# Designing a minibinder for threonylcarbamoyl-AMP synthase

The target is a bacterial threonylcarbamoyl-AMP synthase.

Target sequence: MLTEVINCENSIDKDGIKRAAELLREGKLVVIPTETVYGLAANALDEKAVANIFTAKGRPQDNPLIVHVASKDWLPRYAAEIPESAKKLMDAFWPGPLTIILKKLPVIPSIVSAGLDTAGFRCPSHPIAHAIIEEAGIPLAAPSANLSGKPSPTLASHVLQDLDGRVSAVVDGGSCGVGVESTVITLADGHPRILRPGGVTPEQIKDVLGEVFIDRAVTHKVSMGEIVASPGMKYKHYAPKAHVSIINAPLDKMAEFVNERAKDGVAVLCFEGEQNRFNVQCVTYGQSDDGASQAQRLFDALRELDEIGAKTVYARCPSLDGIGLAVYNRLLRAAGFEIFNL

Starting binder: MYVKDFEYVKQLEVEDENVVEDRVFDLELETDNDVYSVRLHMLVVKNEEGIEYLHVEFEPLNEGLSEDQKEDLKKAILFAKRVVNLNYGDGE

In silico complex, binder last:
Amino acid sequence: MLTEVINCENSIDKDGIKRAAELLREGKLVVIPTETVYGLAANALDEKAVANIFTAKGRPQDNPLIVHVASKDWLPRYAAEIPESAKKLMDAFWPGPLTIILKKLPVIPSIVSAGLDTAGFRCPSHPIAHAIIEEAGIPLAAPSANLSGKPSPTLASHVLQDLDGRVSAVVDGGSCGVGVESTVITLADGHPRILRPGGVTPEQIKDVLGEVFIDRAVTHKVSMGEIVASPGMKYKHYAPKAHVSIINAPLDKMAEFVNERAKDGVAVLCFEGEQNRFNVQCVTYGQSDDGASQAQRLFDALRELDEIGAKTVYARCPSLDGIGLAVYNRLLRAAGFEIFNL
Amino acid sequence: MYVKDFEYVKQLEVEDENVVEDRVFDLELETDNDVYSVRLHMLVVKNEEGIEYLHVEFEPLNEGLSEDQKEDLKKAILFAKRVVNLNYGDGE
Repeated sequence: MLTEVINCENSIDKDGIKRAAELLREGKLVVIPTETVYGLAANALDEKAVANIFTAKGRPQDNPLIVHVASKDWLPRYAAEIPESAKKLMDAFWPGPLTIILKKLPVIPSIVSAGLDTAGFRCPSHPIAHAIIEEAGIPLAAPSANLSGKPSPTLASHVLQDLDGRVSAVVDGGSCGVGVESTVITLADGHPRILRPGGVTPEQIKDVLGEVFIDRAVTHKVSMGEIVASPGMKYKHYAPKAHVSIINAPLDKMAEFVNERAKDGVAVLCFEGEQNRFNVQCVTYGQSDDGASQAQRLFDALRELDEIGAKTVYARCPSLDGIGLAVYNRLLRAAGFEIFNL
Repeated sequence: MYVKDFEYVKQLEVEDENVVEDRVFDLELETDNDVYSVRLHMLVVKNEEGIEYLHVEFEPLNEGLSEDQKEDLKKAILFAKRVVNLNYGDGE
């Protein structure tokens, strides 16, 4: 199959939006830009189209998808028993990088939710994503537009590296502004609980709802005070081909550690301005004191490590404050939970 | 429902050519009704095109569960699969 590229990088192309929407209505796969990452979209109401998402990515069907809508006003068509806390979250954070787990209506096929009674719902803020969903008039099931296990795509070039020839079209909207996947929150147990951190922070949610909890399986369980000398998982989430380890240490100590181990194939993932501290190749992922810049850069930086031929990568550890929690969550998984505390 | 006590146990030897890795974790699933012990298998599986992906399987470890407890645990496992996939599987 040939993959069409629809260029909207510098402006919304109305003909491009109509083309993308037409393909989606026909049950085809279209990659769309969002503020978080590029999404591989299909008509959420079309079981065959949704099944093709899983085939294109090599994603197992027991891993549920997230439903994208153009506004909160669409939800009564697709979700039931919407709690007051969900309405508060939508008023505060939709459109934006927040996914809310809600009871779904039967019109959303079981394949979307992997057999669960609930599905994740999101209203993306990216103007191209909004325009496509609005023009198509259908909710979109859309996971990240990468091959399974690869870093999530924040550029159209990442999408083409992974999915060229597997999808009908890619809408190129440039780089994603947030750079990490949405925050996922459940309200089902009577207390709001974050299942995955993202651009809407626990602090922001607490300001709206008065309380928030973070699921321990999400944030647990590597003690920051231990050296983890475990072999990394063979399959890693968000991972480049290179072997990545997080170095939780002051810059001077990390530089000493890395420079003692300098050889061909060793690289550093560091913050801007730190490159000359290391006797190896460096790739940067944002500013040391700016978690948003780290989030925006992270997935592109992970792909860049493979482009330079890195085999072993030592990564600076981000701060856990605010969006830094999401940055840490993704980097930790890319590293297979391998941390050196120096 | 809460997932707690998430602990790496071991990596098992793989005897199926389509299974590349089997990493084992023990954890507890807490519901409104009970706390269950389960074993999580994070299987790396290769599809027909050679793409490797994470397959998530749970093995109950408690013995002597009532029929109500078995049904409660089945629902807890489905939720746990969502949580594990969000954090260890293919993203968004």

All structures and outcomes here are computed predictions; none was measured in an experiment.

## The binder's strands, helix and tail

What do M1Y and V44F do to the starting design?

Prediction: The mutant ranks about the same, and neither mutation is kept. Binder position 1 still hydrogen-bonds to target Arg193 through its backbone, adding a similar bond to Asp189. Binder Phe44 lies against target Tyr235, as valine did.

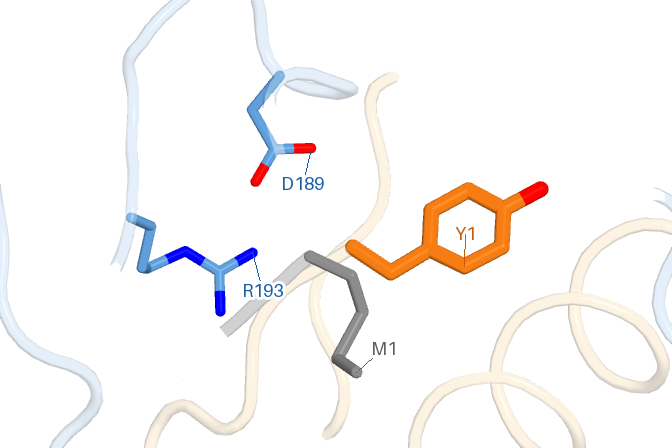
M1Y beside target Asp189 and Arg193, with the old side chain gray, the new one orange and target residues blue. Only one of the repeated predictions is pictured each time, with dashes for its possible hydrogen bonds; the discussion ignores those that don't recur across predictions.

How do K70L and N85F in the helix fare?

Prediction: Computed binding goes up, making this mutant the current lead. Binder Phe85 gives up asparagine's hydrogen bond to the target's Asp62 backbone and rests against Pro60, Asp62 and Asn63. A broad ring may suit this loop, though K70L, which makes no lasting contact, could also contribute.

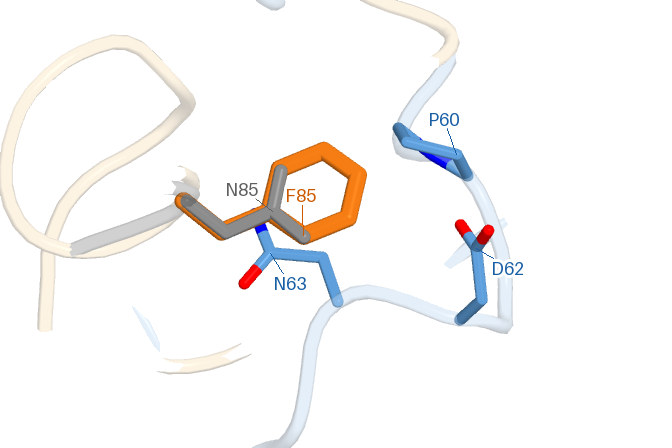
N85F with target Pro60, Asp62 and Asn63.

What follows from the strand mutations F6L, Y8R and I51Y?

Prediction: The mutant ranks far below the current lead. Binder positions 6 and 8 lose their hold on target Ala217 and Pro231, respectively. Binder Ile51 sat against target Gly58, whereas tyrosine only grazes Arg166. Any of these losses could matter.

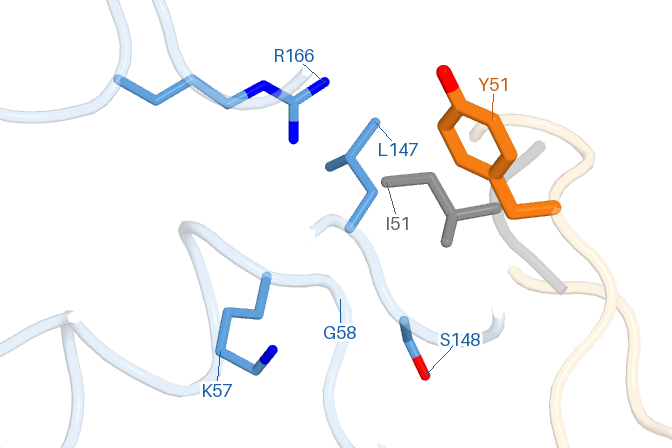
I51Y with target Lys57, Gly58, Leu147, Ser148 and Arg166.

And D5E in the first strand, with E92Q at the tail?

Prediction: This pair is favored by the calculation and joins the current lead. Binder position 5 only brushes target Arg216 either way. Binder Gln92 gives up glutamate's salt bridges to target Arg122 and Arg196, but hydrogen-bonds to the backbone of Pro64 and Ile66 and nestles against Leu65, Ile66 and Pro143. An amide can donate hydrogen bonds, unlike a carboxylate, which may explain the gain.

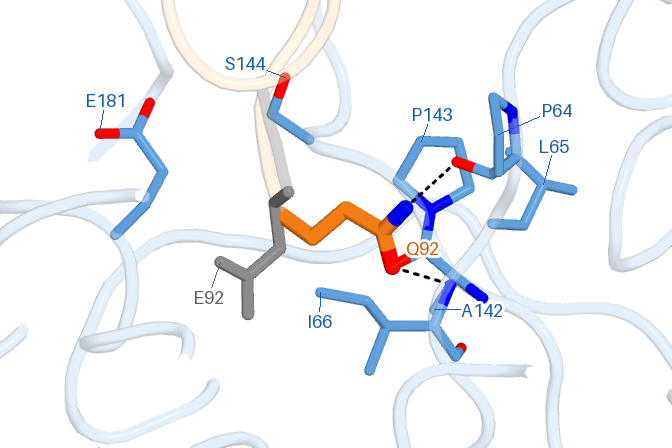
E92Q among target Pro64, Leu65, Ile66, Pro143 and Glu181.

How does the strand mutant K4F, N47L, I51V compare?

Prediction: Computed binding falls sharply. Binder Phe4 gains contact with target Ala217, but Leu47 can only lean on target Gly58, where asparagine made a backbone hydrogen bond. Binder Val51 loses even isoleucine's light contacts, and Val3 leaves target Asp215.

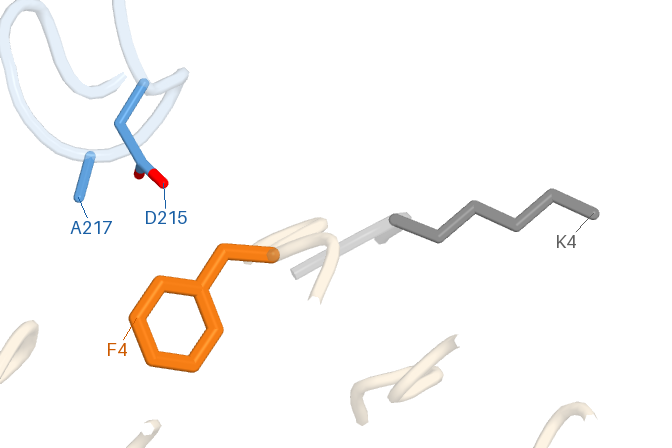
K4F near target Asp215 and Ala217, with the old binder laid onto the new pose.

## The helix face and neighboring positions

What happens with R82H, V83N and F85K?

Prediction: The calculation strongly disfavors them. Binder His82 reaches target Pro64 and Ala114 but lacks arginine's hydrogen bonds to Thr118 and its contact with Ile101. Polar Asn83 in the binder largely withdraws from target Leu195, which valine covered. Binder Lys85 replaces ring packing with a salt bridge to target Asp62, but approaches the like-charged Arg59.

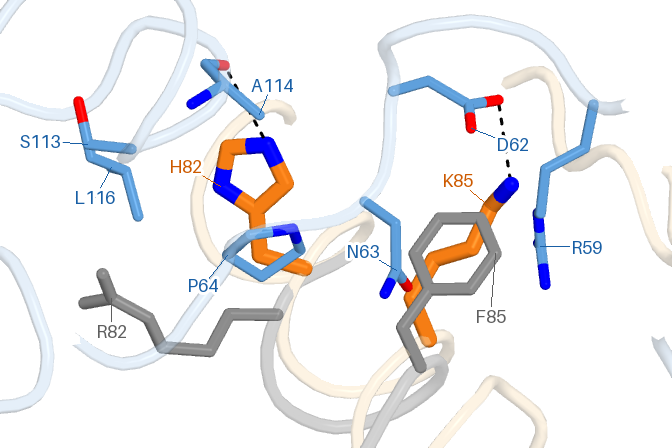
R82H and F85K with target Arg59, Asp62, Asn63, Pro64, Ala114 and Leu116.

Where do Y8R, V20L and K81R place the design?

Prediction: It ranks lower. Binder position 8 has no lasting contact before or after, Leu20 loses a faint touch on target Lys234, and Arg81 only skims target Asp62, where lysine rested. Binder Val3 and Phe6 also lose contacts, which these small local changes do not readily explain.

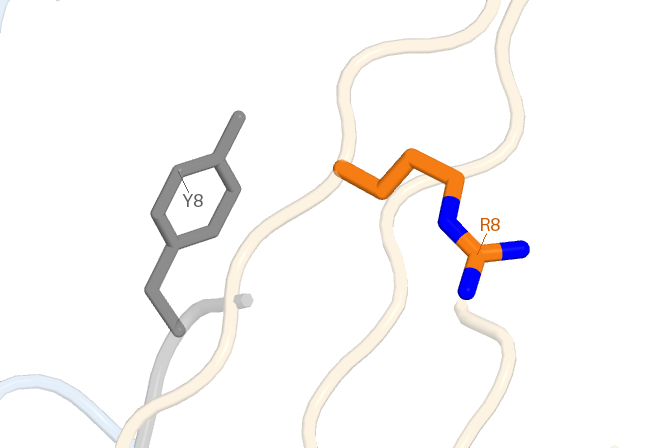
Y8R with the old binder laid onto the new pose and no target residue close enough to draw.

What about F85Y, with G89N in the tail?

Prediction: Computed binding goes down. Binder Tyr85 keeps the ring against the target loop and hydrogen-bonds to Asp62, while binder Asn89 adds a bond to target Ser148. Farther away, binder Val3 and Phe6 let go of target Asp215 and Ala217. Extra hydrogen bonds do not guarantee a better design.

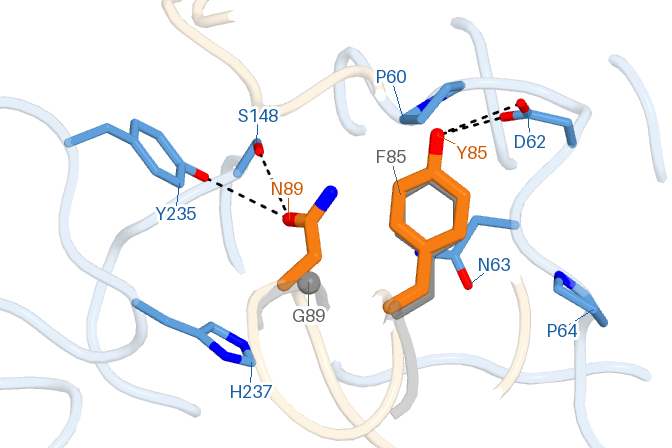
F85Y and G89N with target Pro60, Asp62, Asn63, Ser148 and His237.

How do V44A, E49D and R82W rank together?

Prediction: They rank worse than the current lead. Binder Ala44 still touches target Tyr235, but the shorter Asp49 loses glutamate's salt bridge to target Arg166. Binder Trp82 spreads across target Pro64, Ile101, Leu116, Ala119 and Gly120. Like histidine, it lacks the Thr118 hydrogen bonds, suggesting that bulk cannot replace arginine's polar tip.

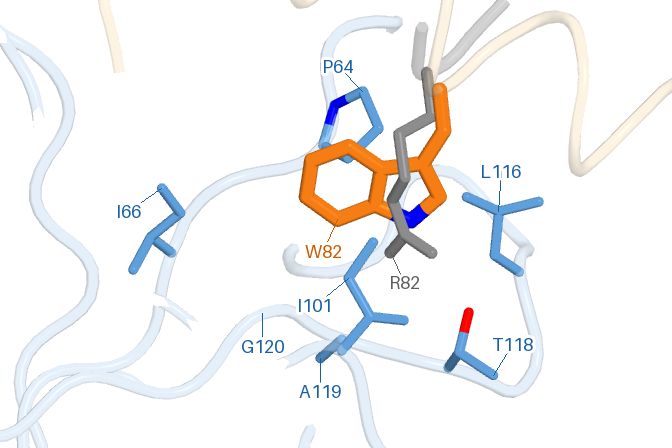
R82W with target Pro64, Ile101, Leu116, Thr118, Ala119 and Gly120.

## The first strand and its surroundings

What is the effect of V3I, with D68E in the helix?

Prediction: The ranking is essentially unchanged, and the current lead stays. Binder Ile3 only grazes target Asp215, where valine packed and made a backbone hydrogen bond, so that contact appears dispensable. Binder position 68 has no lasting contact in either form.

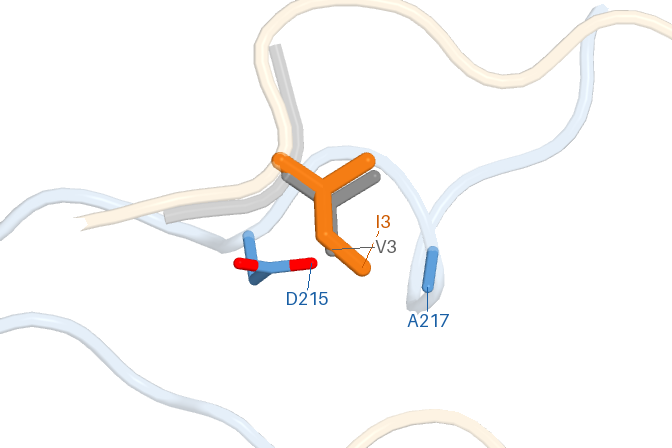
V3I beside target Asp215 and Ala217.

What comes of F6N and Y8I?

Prediction: The pair is disfavored by the calculation. Binder Phe6 lay against target Ala217 and His220, while asparagine, like leucine earlier, finds no stable partner. Binder position 8 lacks one before and after, so losing the Phe6 ring is the likelier cause.

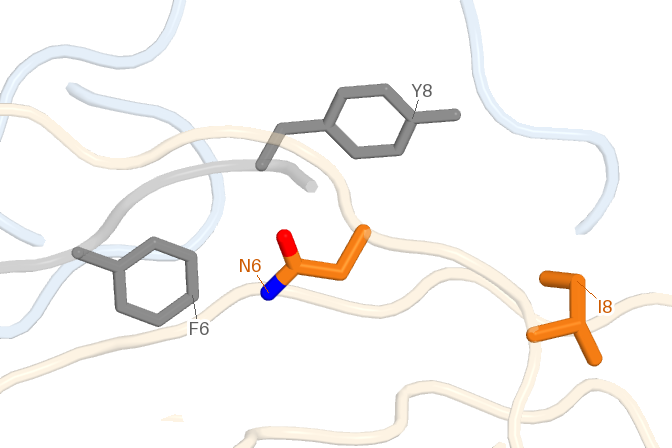
F6N and Y8I with the old binder laid onto the new pose and no target residue near enough to draw.

How do the strand mutations V9K, K10G and L27V fare?

Prediction: The mutant ranks higher and becomes the current lead. None of these binder positions had a lasting contact, and now Lys9 and Gly10 merely brush target Ile227. The pose shifts, however: binder Phe6 pairs its backbone with target Lys221, and binder Tyr8 and Arg23 meet target Phe337, while binder Glu21 and Val44 leave target Tyr235. The benefit is probably indirect and cannot be assigned to one mutation.

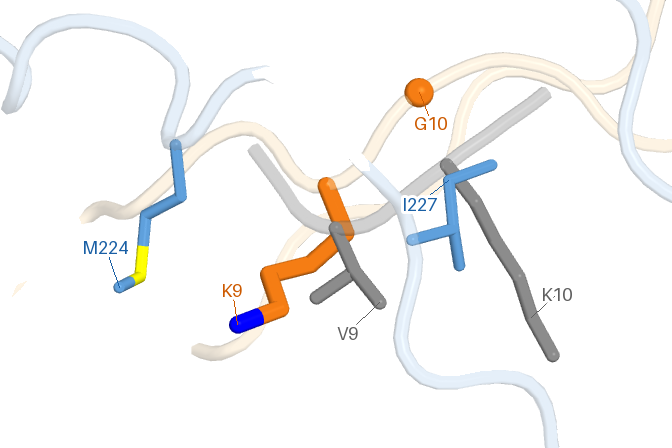
V9K and K10G near target Met224 and Ile227, with the old binder laid onto the new pose.

What do L12Y in a loop and F79R in the helix do?

Prediction: Computed binding drops. Binder Tyr12 loses leucine's contact with target Met233. Binder Arg79 leaves target Leu195, where phenylalanine sat, and barely reaches Leu116. Both mutations remove hydrophobic contacts, a plausible source of the decline.

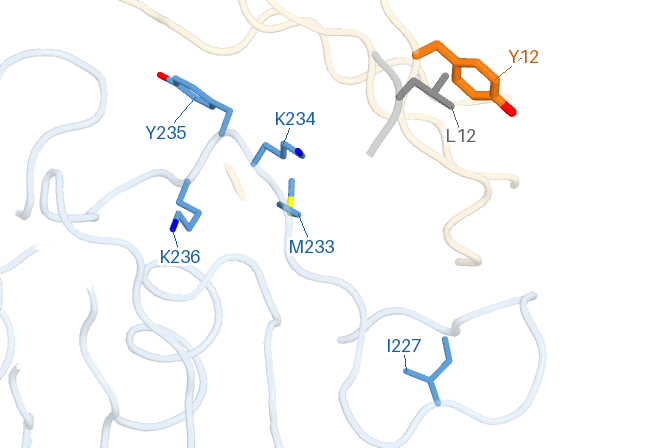
L12Y with target Ile227, Met233, Lys234, Tyr235 and Lys236.

And F6H, E13R and D90L?

Prediction: This mutant ranks much lower, in a shifted pose. Binder His6 loses phenylalanine's contacts with target Arg216, Ala217, His220 and Lys221. Binder Arg13 loses glutamate's backbone pairing with target Lys234. In the binder's tail, Leu90 reaches target Gly149, Tyr235 and Lys236 but forfeits aspartate's salt bridge to Lys57.

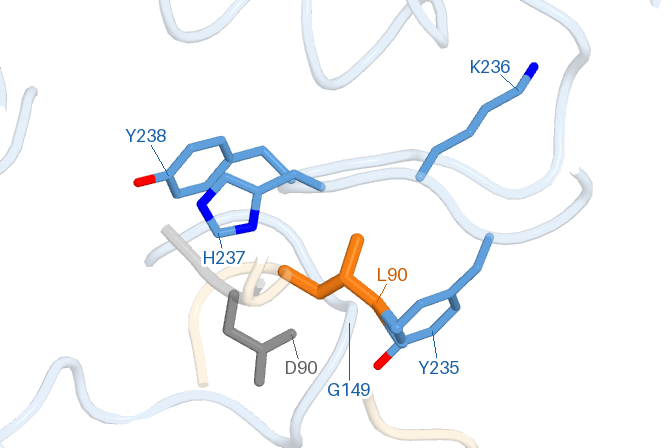
D90L near target Gly149, Tyr235 and Lys236, with the old binder laid onto the new pose.

How does the calculation treat Y2D and E7R?

Prediction: Computed binding goes down steeply, and the pose moves. Binder Asp2 trades tyrosine's packing on target Arg193 for a salt bridge, but sits near the negative Asp215. Binder Arg7 loses glutamate's contact with target Lys221. Repulsion between like charges may contribute at both sites.

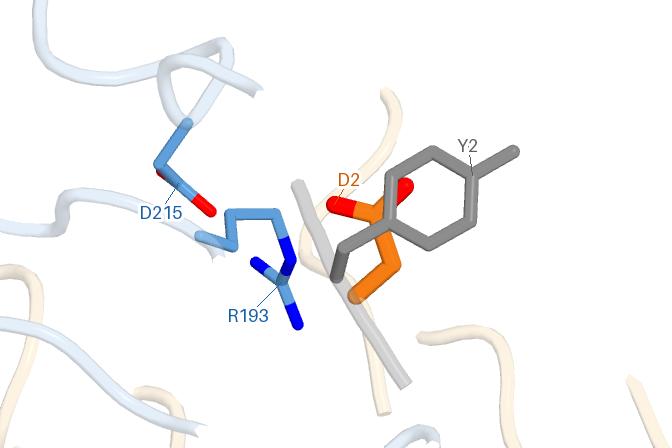
Y2D with target Arg193 and Asp215.

## What the target wants from a binder

The best design carries D5E, V9K, K10G, L27V, K70L, N85F and E92Q. It ranks far above the start, and its interface is predicted with confidence.

Final binder: MYVKEFEYKGQLEVEDENVVEDRVFDVELETDNDVYSVRLHMLVVKNEEGIEYLHVEFEPLNEGLSEDQLEDLKKAILFAKRVVFLNYGDGQ

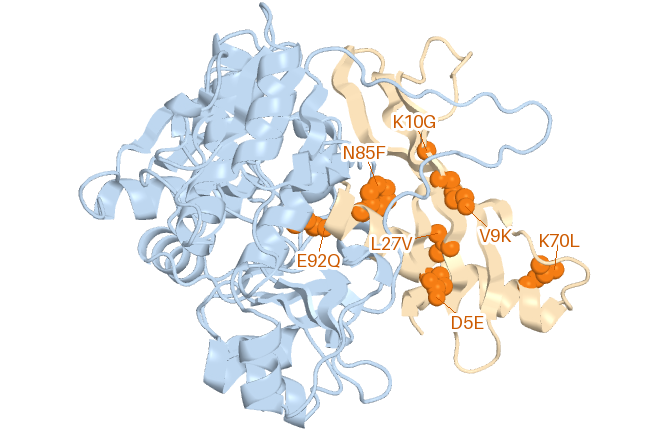
The final complex, with the target pale blue, the binder pale orange and side chains that differ from the start as orange spheres.

Because mutations came in groups, each preference is an inference. On the binder's helix, the predictions favor hydrophobic residues at 79, 83 and 86 against target Leu195, arginine at 82 bonding to target Thr118, and phenylalanine at 85 on the target's Pro60–Asn63 loop. In the tail, they favor neutral glutamine at 92, bonded to the target backbone.

Elsewhere on the binder, they favor Phe6 against target Ala217 and His220, Tyr2 on Arg193, Tyr8 on Phe337, Leu12 on Met233 and Ile51 near Gly58. The binder's acidic Glu49 and Asp90 suit target Arg166 and Lys57, respectively.

The predictions argue against replacing binder Phe6 or Arg82, putting polar side chains against target Leu195, or placing a charge beside a like one, even when it gains a salt bridge.